The target was a thioredoxin from the TACK group of archaea, a member of a family of small proteins that reduce disulfide bonds. Its binding site was a largely nonpolar patch, formed by two helices and a loop and bordered by charged side chains. The binder was a helical miniprotein of 69 residues. Every structure and outcome described here was computed, and none rests on a binding measurement.

Target sequence: MSDDELEKIMQKKYDEMLRHDIRKDEIESNAAGRTLVYLKDEDFDSFISEKRDVAIDFYADWCGPCKIMSPIFEEVAREVSSRVAFAKVNVDENPRISEKFYIMGVPTILYFKNGKLADKTVGLIPKTAFRQKIKEIFGA

Starting binder sequence: SITFEEMIELLKELKELAEKHGLSELAEDVQETIEKAEERYEKFGEDSLEYMIMEYEYLKKLVEEAAAQ

Folding the sequences together gives this model.
């Protein structure tokens, strides 16, 4: 098997993995009211400008409290039907977003209305309080 | 220090208080908190207990404020 043939096989496998991830994301978006995505530095500005109401969970893999908050954030994303877009940002992989918004600790949730920062939650937040903040900020 | 089982008992008492005052939505929130706390405790053990306490204190505040009206 030539190196070119191996590269094609590996590229096909990589493309299949990406296609699978995209489908999984689409299913989560429908269940969570359109969007739950992992943002990168290059995607952030377009995501914020294209969505009316956005909640973003900033996290790190080394952060113990983030492991507890992450499934709670995802639960609320699934419960809110179509009015709020939900996203997550890994602060170690995406330093430009984190620096832009002065993320000093994790977990931190930022709330955007019409492309503008409307509120911030630093640290763990009770699930019921998070749902109530979504309702208060976004009218959902 | 408070145990997981003691926190569950407090949440159940809080649910009963909410039901007594006709606070149906808060009672449902407390019940959901009980169920999710069981799931989190199974996965994270004692590390989840501080979060469970936070949830209880927030729900207790909401129930007491609503019951006082």
């Amino acid at each position: 098997m030539s190196d070119d043939e191996l590269e094609k096989i590996m590229q096909k496998k990589y493309d299949e993995m990406l296609r699978h991830d995209i489908r999984k994301d689409e299913i989560e978006s429908n269940a969570a009211g359109r969007t739950l995505v992992y943002l990168k530095d290059e995607d952030f500005d377009s995501f914020i400008s294209e969505k009316r109401d956005v909640a973003i969970d900033f996290y790190a893999d080394w952060c113990g409290p983030c492991k507890i908050m992450s499934p709670i954030f995802e639960e609320v994303a699934r419960e809110v039907s179509s009015r709020v877009a939900f996203a997550k940002v890994n602060v170690d992989e995406n330093p430009r977003i984190s620096e832009k918004f002065y993320i000093m600790g994790v977990p931190t949730i930022l709330y955007f209305k019409n492309g503008k920062l409307a509120d911030k939650t630093v640290g763990l937040i009770p699930k019921t309080a998070f749902r109530q903040k979504i309702k208060e900020i976004f009218g959902a | 220090s408070i145990t997981f089982e003691e926190m569950i008992e407090l949440l159940k008492e809080l649910k009963e208080l909410a039901e007594k005052h006709g606070l149906s939505e808060l009672a449902e929130d407390v019940q959901e908190t009980i169920e999710k706390a069981e799931e989190r405790y199974e996965k994270f053990g004692e590390d989840s207990l501080e979060y469970m306490i936070m949830e209880y204190e927030y729900l207790k505040k909401l129930v007491e404020e609503a019951a006082a009206q």

In the starting model, the binder's third helix laid Tyr51, Met54, Glu55, Tyr58 and Leu59 across target Ile68, Ile72 and the stretch from Leu124 to Ala129. On its second helix, Phe44 met target Lys67 and Ile68, Lys36 rested against Glu75, Asp29 paired with Arg131, and Glu32 paired with Lys127 and Arg131. Each trial altered the best design so far, called the incumbent. Replacements always refer to binder residues.

## Trial 1: Position 48

Replacing Ser48 with His gave a design predicted to bind more weakly. The serine, on the third helix, had only grazed target Ile68, and the variant could not be placed reliably on the target. So marginal a contact did little to explain the loss.

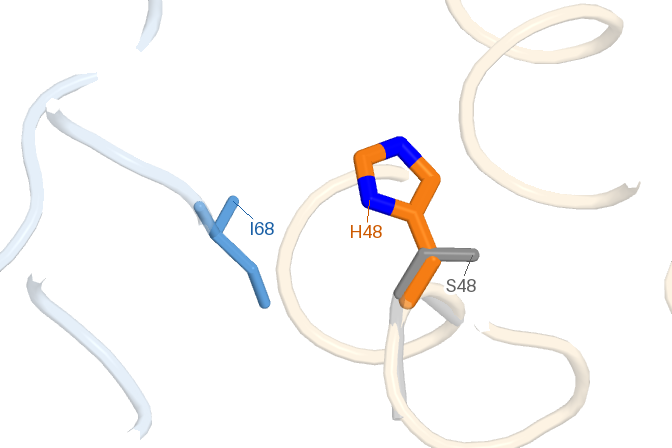
Ser48 to His is overlaid on the earlier pose beside target Ile68, with the old side chain gray, the new one orange and the target blue. The close-ups each come from a single predicted structure, whose polar contacts are dashed; the description keeps to bonds found in a majority of the models.

## Trial 2: Positions 38, 48 and 55

With Glu38 to Asp, Ser48 to His and Glu55 to Asn, the modelled interface improved greatly, and this design became the incumbent. Position 38 made no lasting target contact, His48 grazed Ile68 as serine had, and Asn55 lay against Pro126 as glutamate had. Elsewhere, binder Asp29 gained a hydrogen bond to target Thr128 and binder Arg40 settled against Pro71, although binder Lys36 now lay near the like charge of Lys127.

Removing a charge beside the nonpolar proline may have helped, but no replacement could be credited alone. His48, unfavorable by itself, was evidently acceptable in this company.

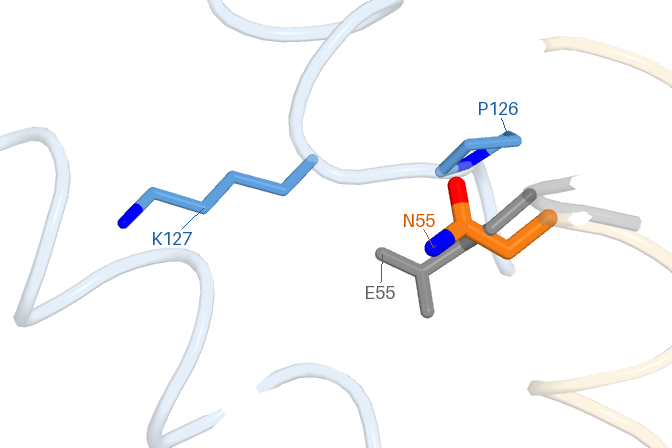
Glu55 to Asn is shown with target Pro126 and Lys127.

## Trial 3: Position 36

Lys36 to Val outperformed the incumbent in silico and was carried forward. The lysine, on the second helix, had packed against target Glu75 and formed a salt bridge with it, but had also sat near the positive Lys127. Valine made no persistent contact. Relief from repulsion plausibly outweighed the lost bridge, since a charge placed between opposite charges feels both.

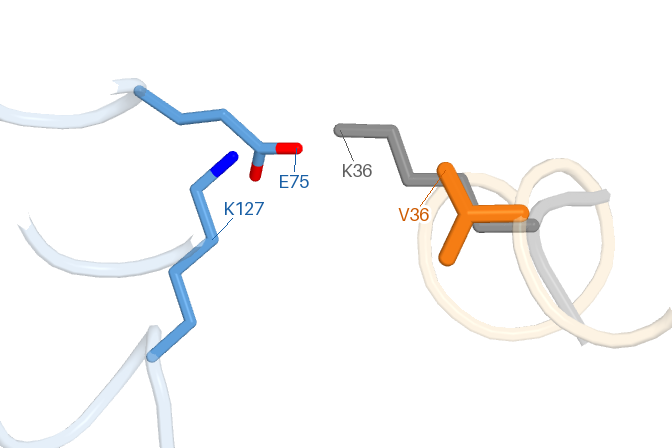
Lys36 to Val is shown with target Glu75 and Lys127.

## Trial 4: Positions 44, 51 and 54

The calculation strongly disfavored the combination of Phe44 to Tyr, Tyr51 to Glu and Met54 to Trp. Phe44 had rested on target Lys67 and Ile68, and Met54 on Leu124, Ile125 and Pro126. Tyr51 had covered Ile68, Ile72, Leu124 and Pro126 while hydrogen bonding to the backbone of Lys127. No dependable complex emerged. A carboxylate in that greasy patch was a likely cause, though the larger side chains at 44 and 54 may have contributed.

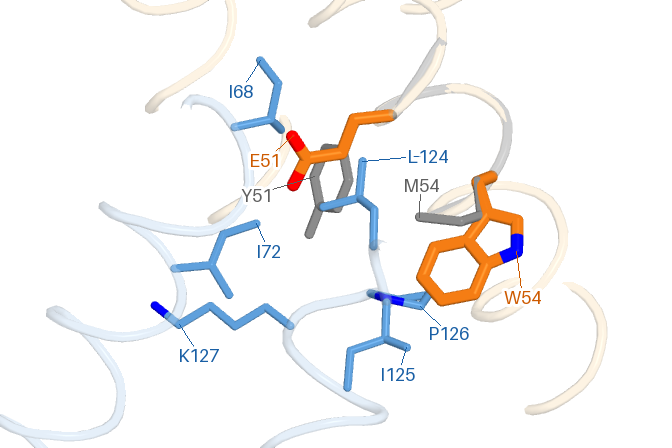
Met54 to Trp and Tyr51 to Glu are overlaid on the earlier pose with target Ile68, Ile72 and Leu124 through Lys127.

## Trial 5: Positions 34, 35 and 66

Ile34 to Leu, Glu35 to Asp and Ala66 to Gly left predicted binding essentially unchanged, and the incumbent stayed. None of these positions consistently touched the target before or after. Binder Asp29 gained packing against target Thr128, without evident net benefit.

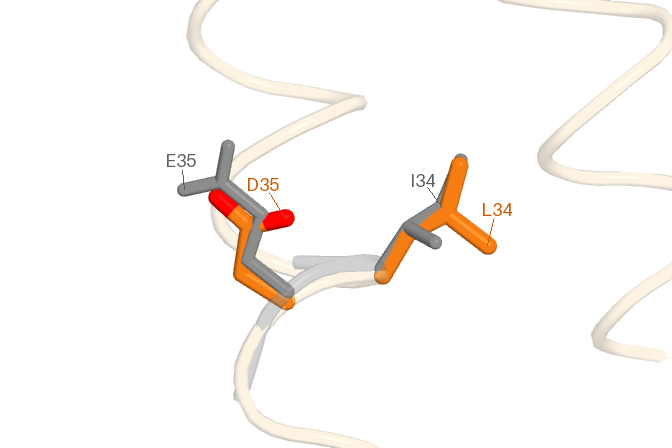
Ile34 to Leu and Glu35 to Asp are shown, with no target residue near enough to draw.

## Trial 6: Positions 40, 64 and 68

A variant carrying Arg40 to Lys, Glu64 to Ile and Ala68 to Ser was predicted to bind far worse. Its position on the target became uncertain. Of the replaced residues, only Arg40 had engaged the target, lying on Pro71 and forming a salt bridge with Glu75. Lysine kept the charge but lacked arginine's reach and flat guanidinium group. That may have mattered, although effects of the other replacements on the third helix could not be excluded.

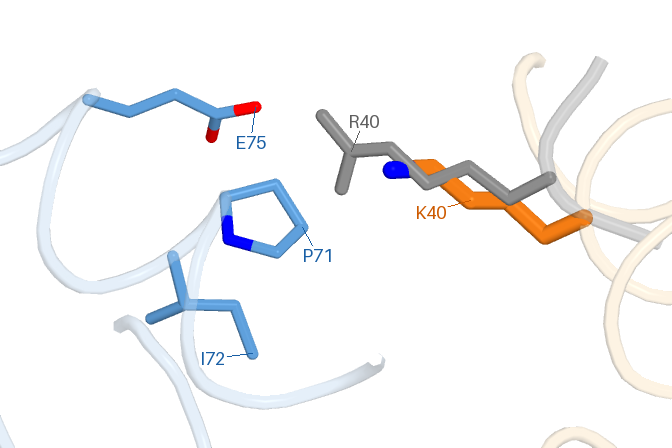
Arg40 to Lys is shown with target Pro71, Ile72 and Glu75.

## Trial 7: Position 32

Shortening Glu32 to Asp underperformed in silico. Glutamate had packed against target Lys127 and bridged to both Lys127 and Arg131, despite the nearby acids Glu75 and Glu79. Aspartate kept the Lys127 bridge and stayed near Glu79, but lost the packing and the link to Arg131. The extra methylene apparently let one carboxylate reach both basic partners.

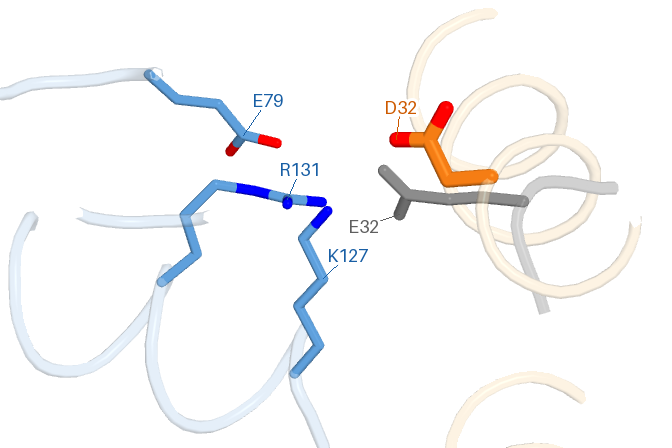
Glu32 to Asp is shown with target Glu79, Lys127 and Arg131.

## Trial 8: Positions 29, 36 and 40

The modelled interface deteriorated sharply with Asp29 to Glu, Val36 to Glu and Arg40 to Tyr. Glu29 preserved the bonds to target Thr128 and Arg131 and added packing on Thr128. Glu36 bridged to Lys127 but approached Glu75, mirroring the earlier lysine's conflict. Tyr40 merely brushed Pro71 and Glu75, with no salt bridge.

The binder shifted, and its Tyr51 and Asn55 gained hydrogen bonds to the backbone of target Ile125 and Lys127, respectively. These apparently could not offset the changes around Glu75.

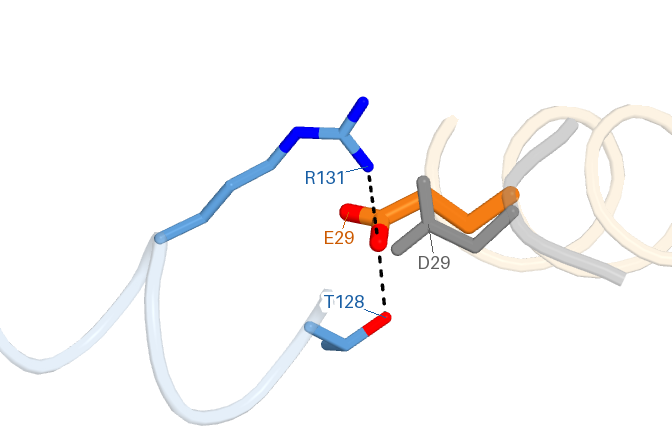
Asp29 to Glu is shown with target Thr128 and Arg131.

## Trial 9: Positions 16 and 34

Glu16 to Arg together with Ile34 to Leu was predicted to bind more tightly, making this the new incumbent. Neither position, on the first and second helices respectively, held a target contact before or after. Binder Asp29 gained packing on target Thr128, but that had also happened in trial 5, which included Leu34 and brought no advantage. The contacts therefore left the improvement unexplained.

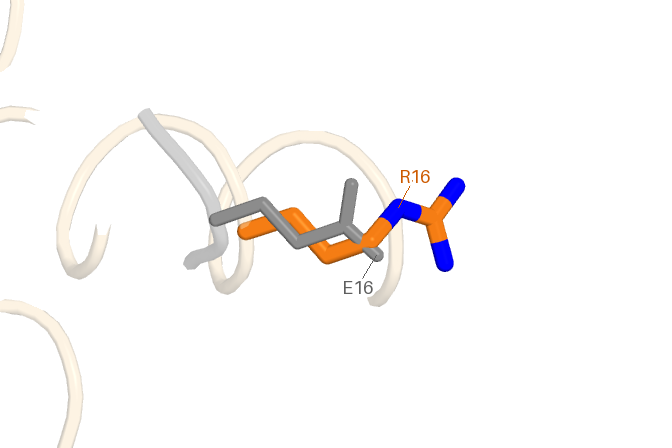
Glu16 to Arg is shown, with no target residue close enough to appear.

## Trial 10: Positions 29, 47 and 51

Asp29 to Met, Asp47 to Ala and Tyr51 to Phe were heavily disfavored by the calculation. No convincing binding arrangement remained. Methionine could not reproduce Asp29's polar bonds to target Thr128 and Arg131, and alanine offered less surface than Asp47 had laid on Ile68. Phenylalanine lacked the hydroxyl that presumably tied Tyr51 to the Lys127 backbone. This trial could not separate those losses.

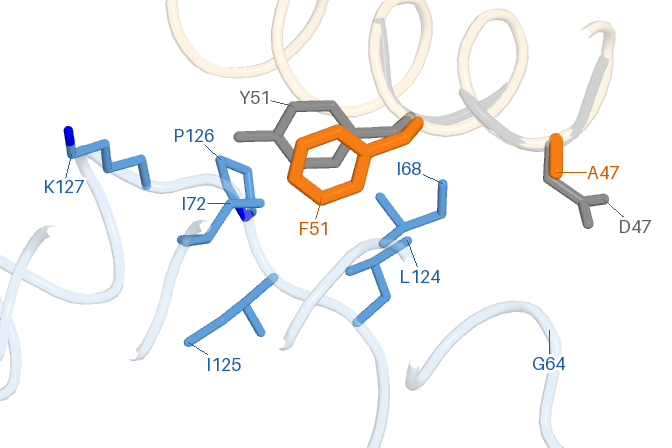
Tyr51 to Phe and Asp47 to Ala are overlaid on the earlier pose, with target residues including Gly64, Ile68, Ile72 and Lys127.

## Trial 11: Position 40

On its own, Arg40 to Phe was predicted to bind much more weakly. The model no longer settled on a trustworthy placement. A phenyl ring could in principle cover target Pro71, but it could not pair with Glu75. The result suggested that this position needed arginine's blend of packing surface and positive charge.

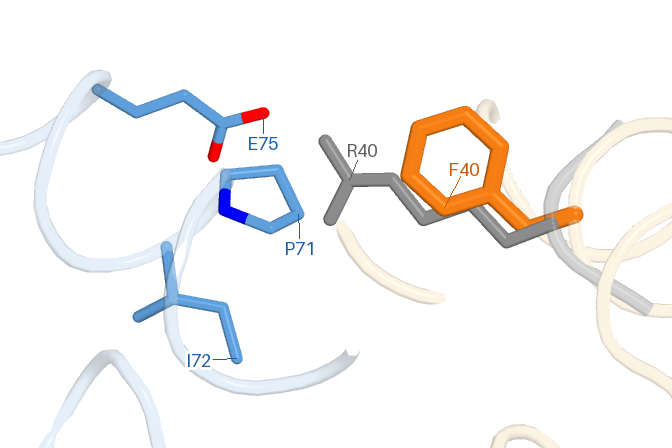
Arg40 to Phe is overlaid on the earlier pose with target Pro71, Ile72 and Glu75.

## Trial 12: Positions 51, 54 and 59

The design with Tyr51 to Asn, Met54 to Gln and Leu59 to Arg underperformed badly in silico. Its docking was unresolved. Tyr51 and Met54 had covered the target's nonpolar patch around Leu124 and Pro126, while Leu59 had leaned on Thr128. More polar side chains, being costly to strip of water, probably suited these surfaces poorly.

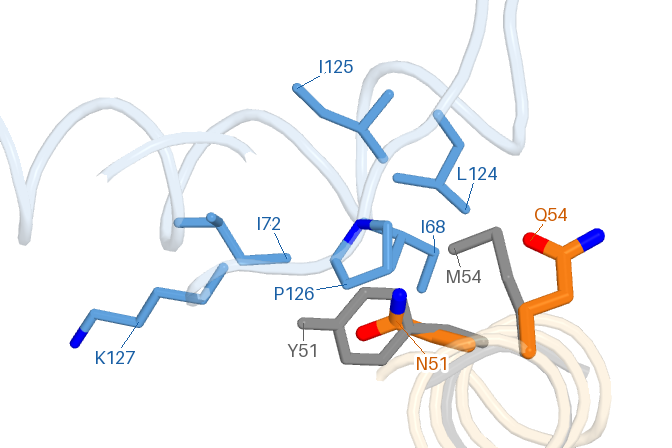
Tyr51 to Asn and Met54 to Gln are overlaid on the earlier pose with target Ile68, Ile72 and Leu124 through Lys127.

## Trial 13: Positions 40 and 44

Predicted binding was far worse after Arg40 to Gln and Phe44 to Asn. The calculation found no firm orientation for the binder. Neutral glutamine could not form a salt bridge with target Glu75, and asparagine lacked the ring that had covered Lys67 and Ile68. Either loss could have loosened the second helix's hold.

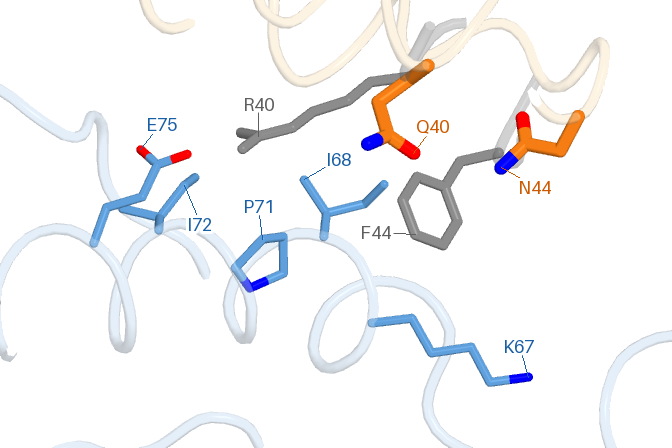
Arg40 to Gln and Phe44 to Asn are overlaid on the earlier pose with target Lys67, Ile68, Pro71, Ile72 and Glu75.

## Trial 14: Position 51

Tyr51 to Phe, made alone, was strongly disfavored by the calculation. Removing just the hydroxyl left no reliable model of the complex. The ring was still available for target Ile68, Ile72, Leu124 and Pro126, so the hydrogen bond to the Lys127 backbone probably anchored that packing. This replacement could by itself have accounted for trial 10.

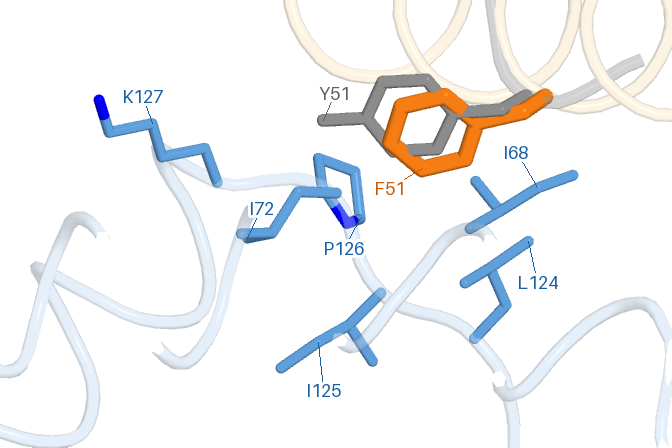
Tyr51 to Phe is shown with target Ile68, Ile72 and Leu124 through Lys127.

## Trial 15: Positions 32 and 40

Pairing Glu32 to Ala with Arg40 to Tyr gave a design predicted to bind far more weakly. Its binding mode was ill defined. The variant lacked both the acid that had bridged to target Lys127 and Arg131 and the base that had bridged to Glu75, which likely erased much of the charge complementarity.

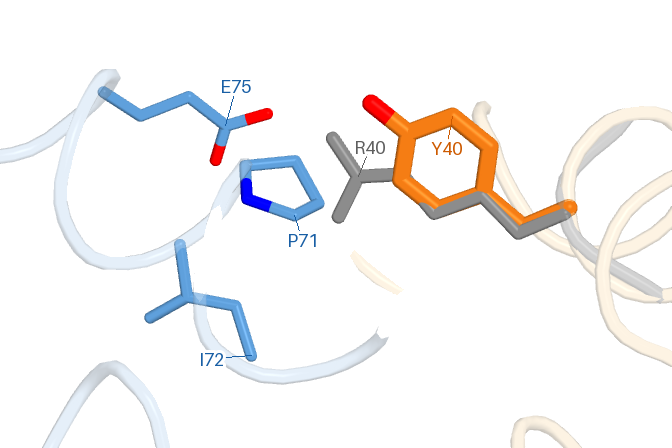
Arg40 to Tyr is overlaid on the earlier pose with target Pro71, Ile72 and Glu75.

## Trial 16: Positions 40 and 54

With Arg40 to Asn and Met54 to Glu, the modelled interface deteriorated severely. No credible fit was found. Asparagine was short and uncharged where arginine had reached over target Pro71 to Glu75, and glutamate brought a charge to the site facing Leu124, Ile125 and Pro126. Both were plausible liabilities.

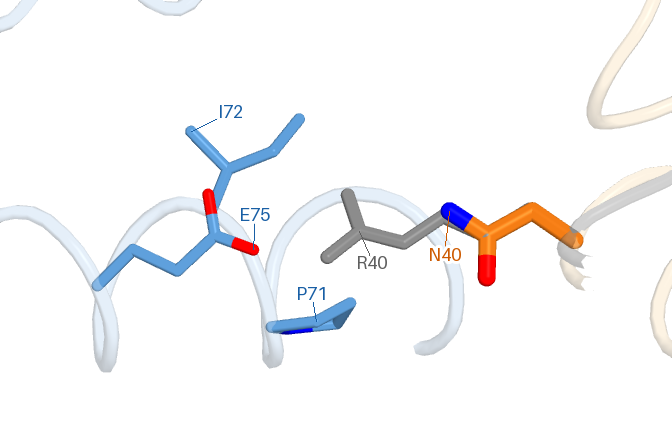
Arg40 to Asn is overlaid on the earlier pose with target Pro71, Ile72 and Glu75.

## Trial 17: Positions 32 and 51

Glu32 to Asp combined with Tyr51 to Trp underperformed by a wide margin in silico. Asp32 again lost target Arg131. Tryptophan retained tyrosine's packing partners and added Lys127, but its backbone hydrogen bond went to Ile125 instead of Lys127. Binder Asn55 bonded to the Lys127 backbone, and binder Tyr58 to target Gln132.

The new contacts did not rescue the design. Since Asp32 had already been unfavorable alone, tryptophan's share of the loss remained uncertain.

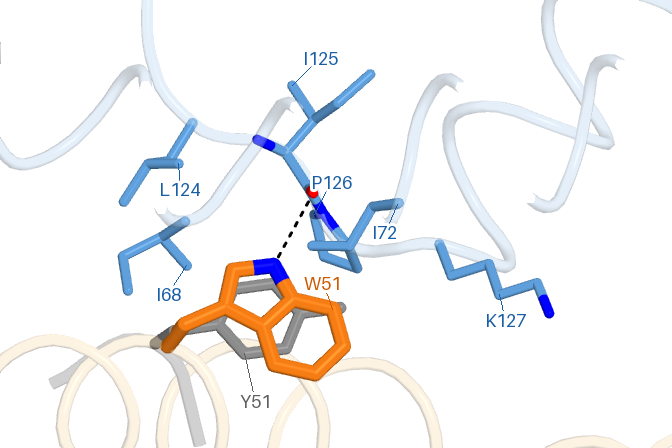
Tyr51 to Trp is shown with target Ile68, Ile72 and Leu124 through Lys127.

## Trial 18: Positions 40 and 58

The variant with Arg40 to Ala and Tyr58 to Phe was predicted to bind much worse. It could not be docked with any certainty. Phenylalanine kept the ring that had lain on target Pro126, Thr128 and Ala129, whereas alanine removed nearly all the side chain that had met Pro71 and Glu75. The arginine was the likelier cause, though neither replacement was tested alone.

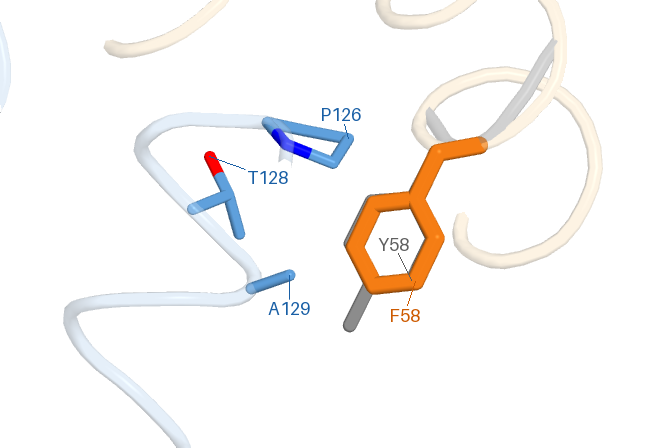
Tyr58 to Phe is overlaid on the earlier pose with target Pro126, Thr128 and Ala129.

## The final design

The best design overall came from trial 9 and was predicted to bind far better than the starting one, with a confidently modelled interface. It carried Glu16 to Arg, Ile34 to Leu, Lys36 to Val, Glu38 to Asp, Ser48 to His and Glu55 to Asn.

Final binder sequence: SITFEEMIELLKELKRLAEKHGLSELAEDVQETLEVADERYEKFGEDHLEYMIMNYEYLKKLVEEAAAQ

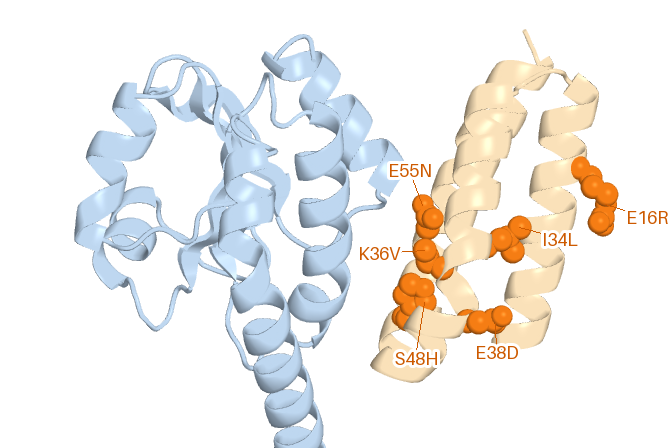
The final complex is shown with the target pale blue, the binder pale orange and side chains that differ from the start as orange spheres.

The predictions favored a nonpolar center held by well-placed polar groups. Binder position 51 called for tyrosine, with a ring for the target's hydrophobic patch and a hydroxyl for the Lys127 backbone. Phe44, Met54, Tyr58 and Leu59 supplied the surrounding packing, helped by Asp47 and Asn55, although none of these positions was tested singly.

At the rim, the calculations favored arginine at binder position 40 for target Pro71 and Glu75, and full-length glutamate at 32 for Lys127 and Arg131. Asp29 complemented Thr128 and Arg131, on less direct evidence. Position 36, between opposite target charges, fared best with uncharged valine. The changes to avoid, by these predictions, were replacing Arg40, removing the Tyr51 hydroxyl, shortening Glu32 and, more tentatively, putting a charge at 36 or polar side chains in place of the nonpolar ones at the center.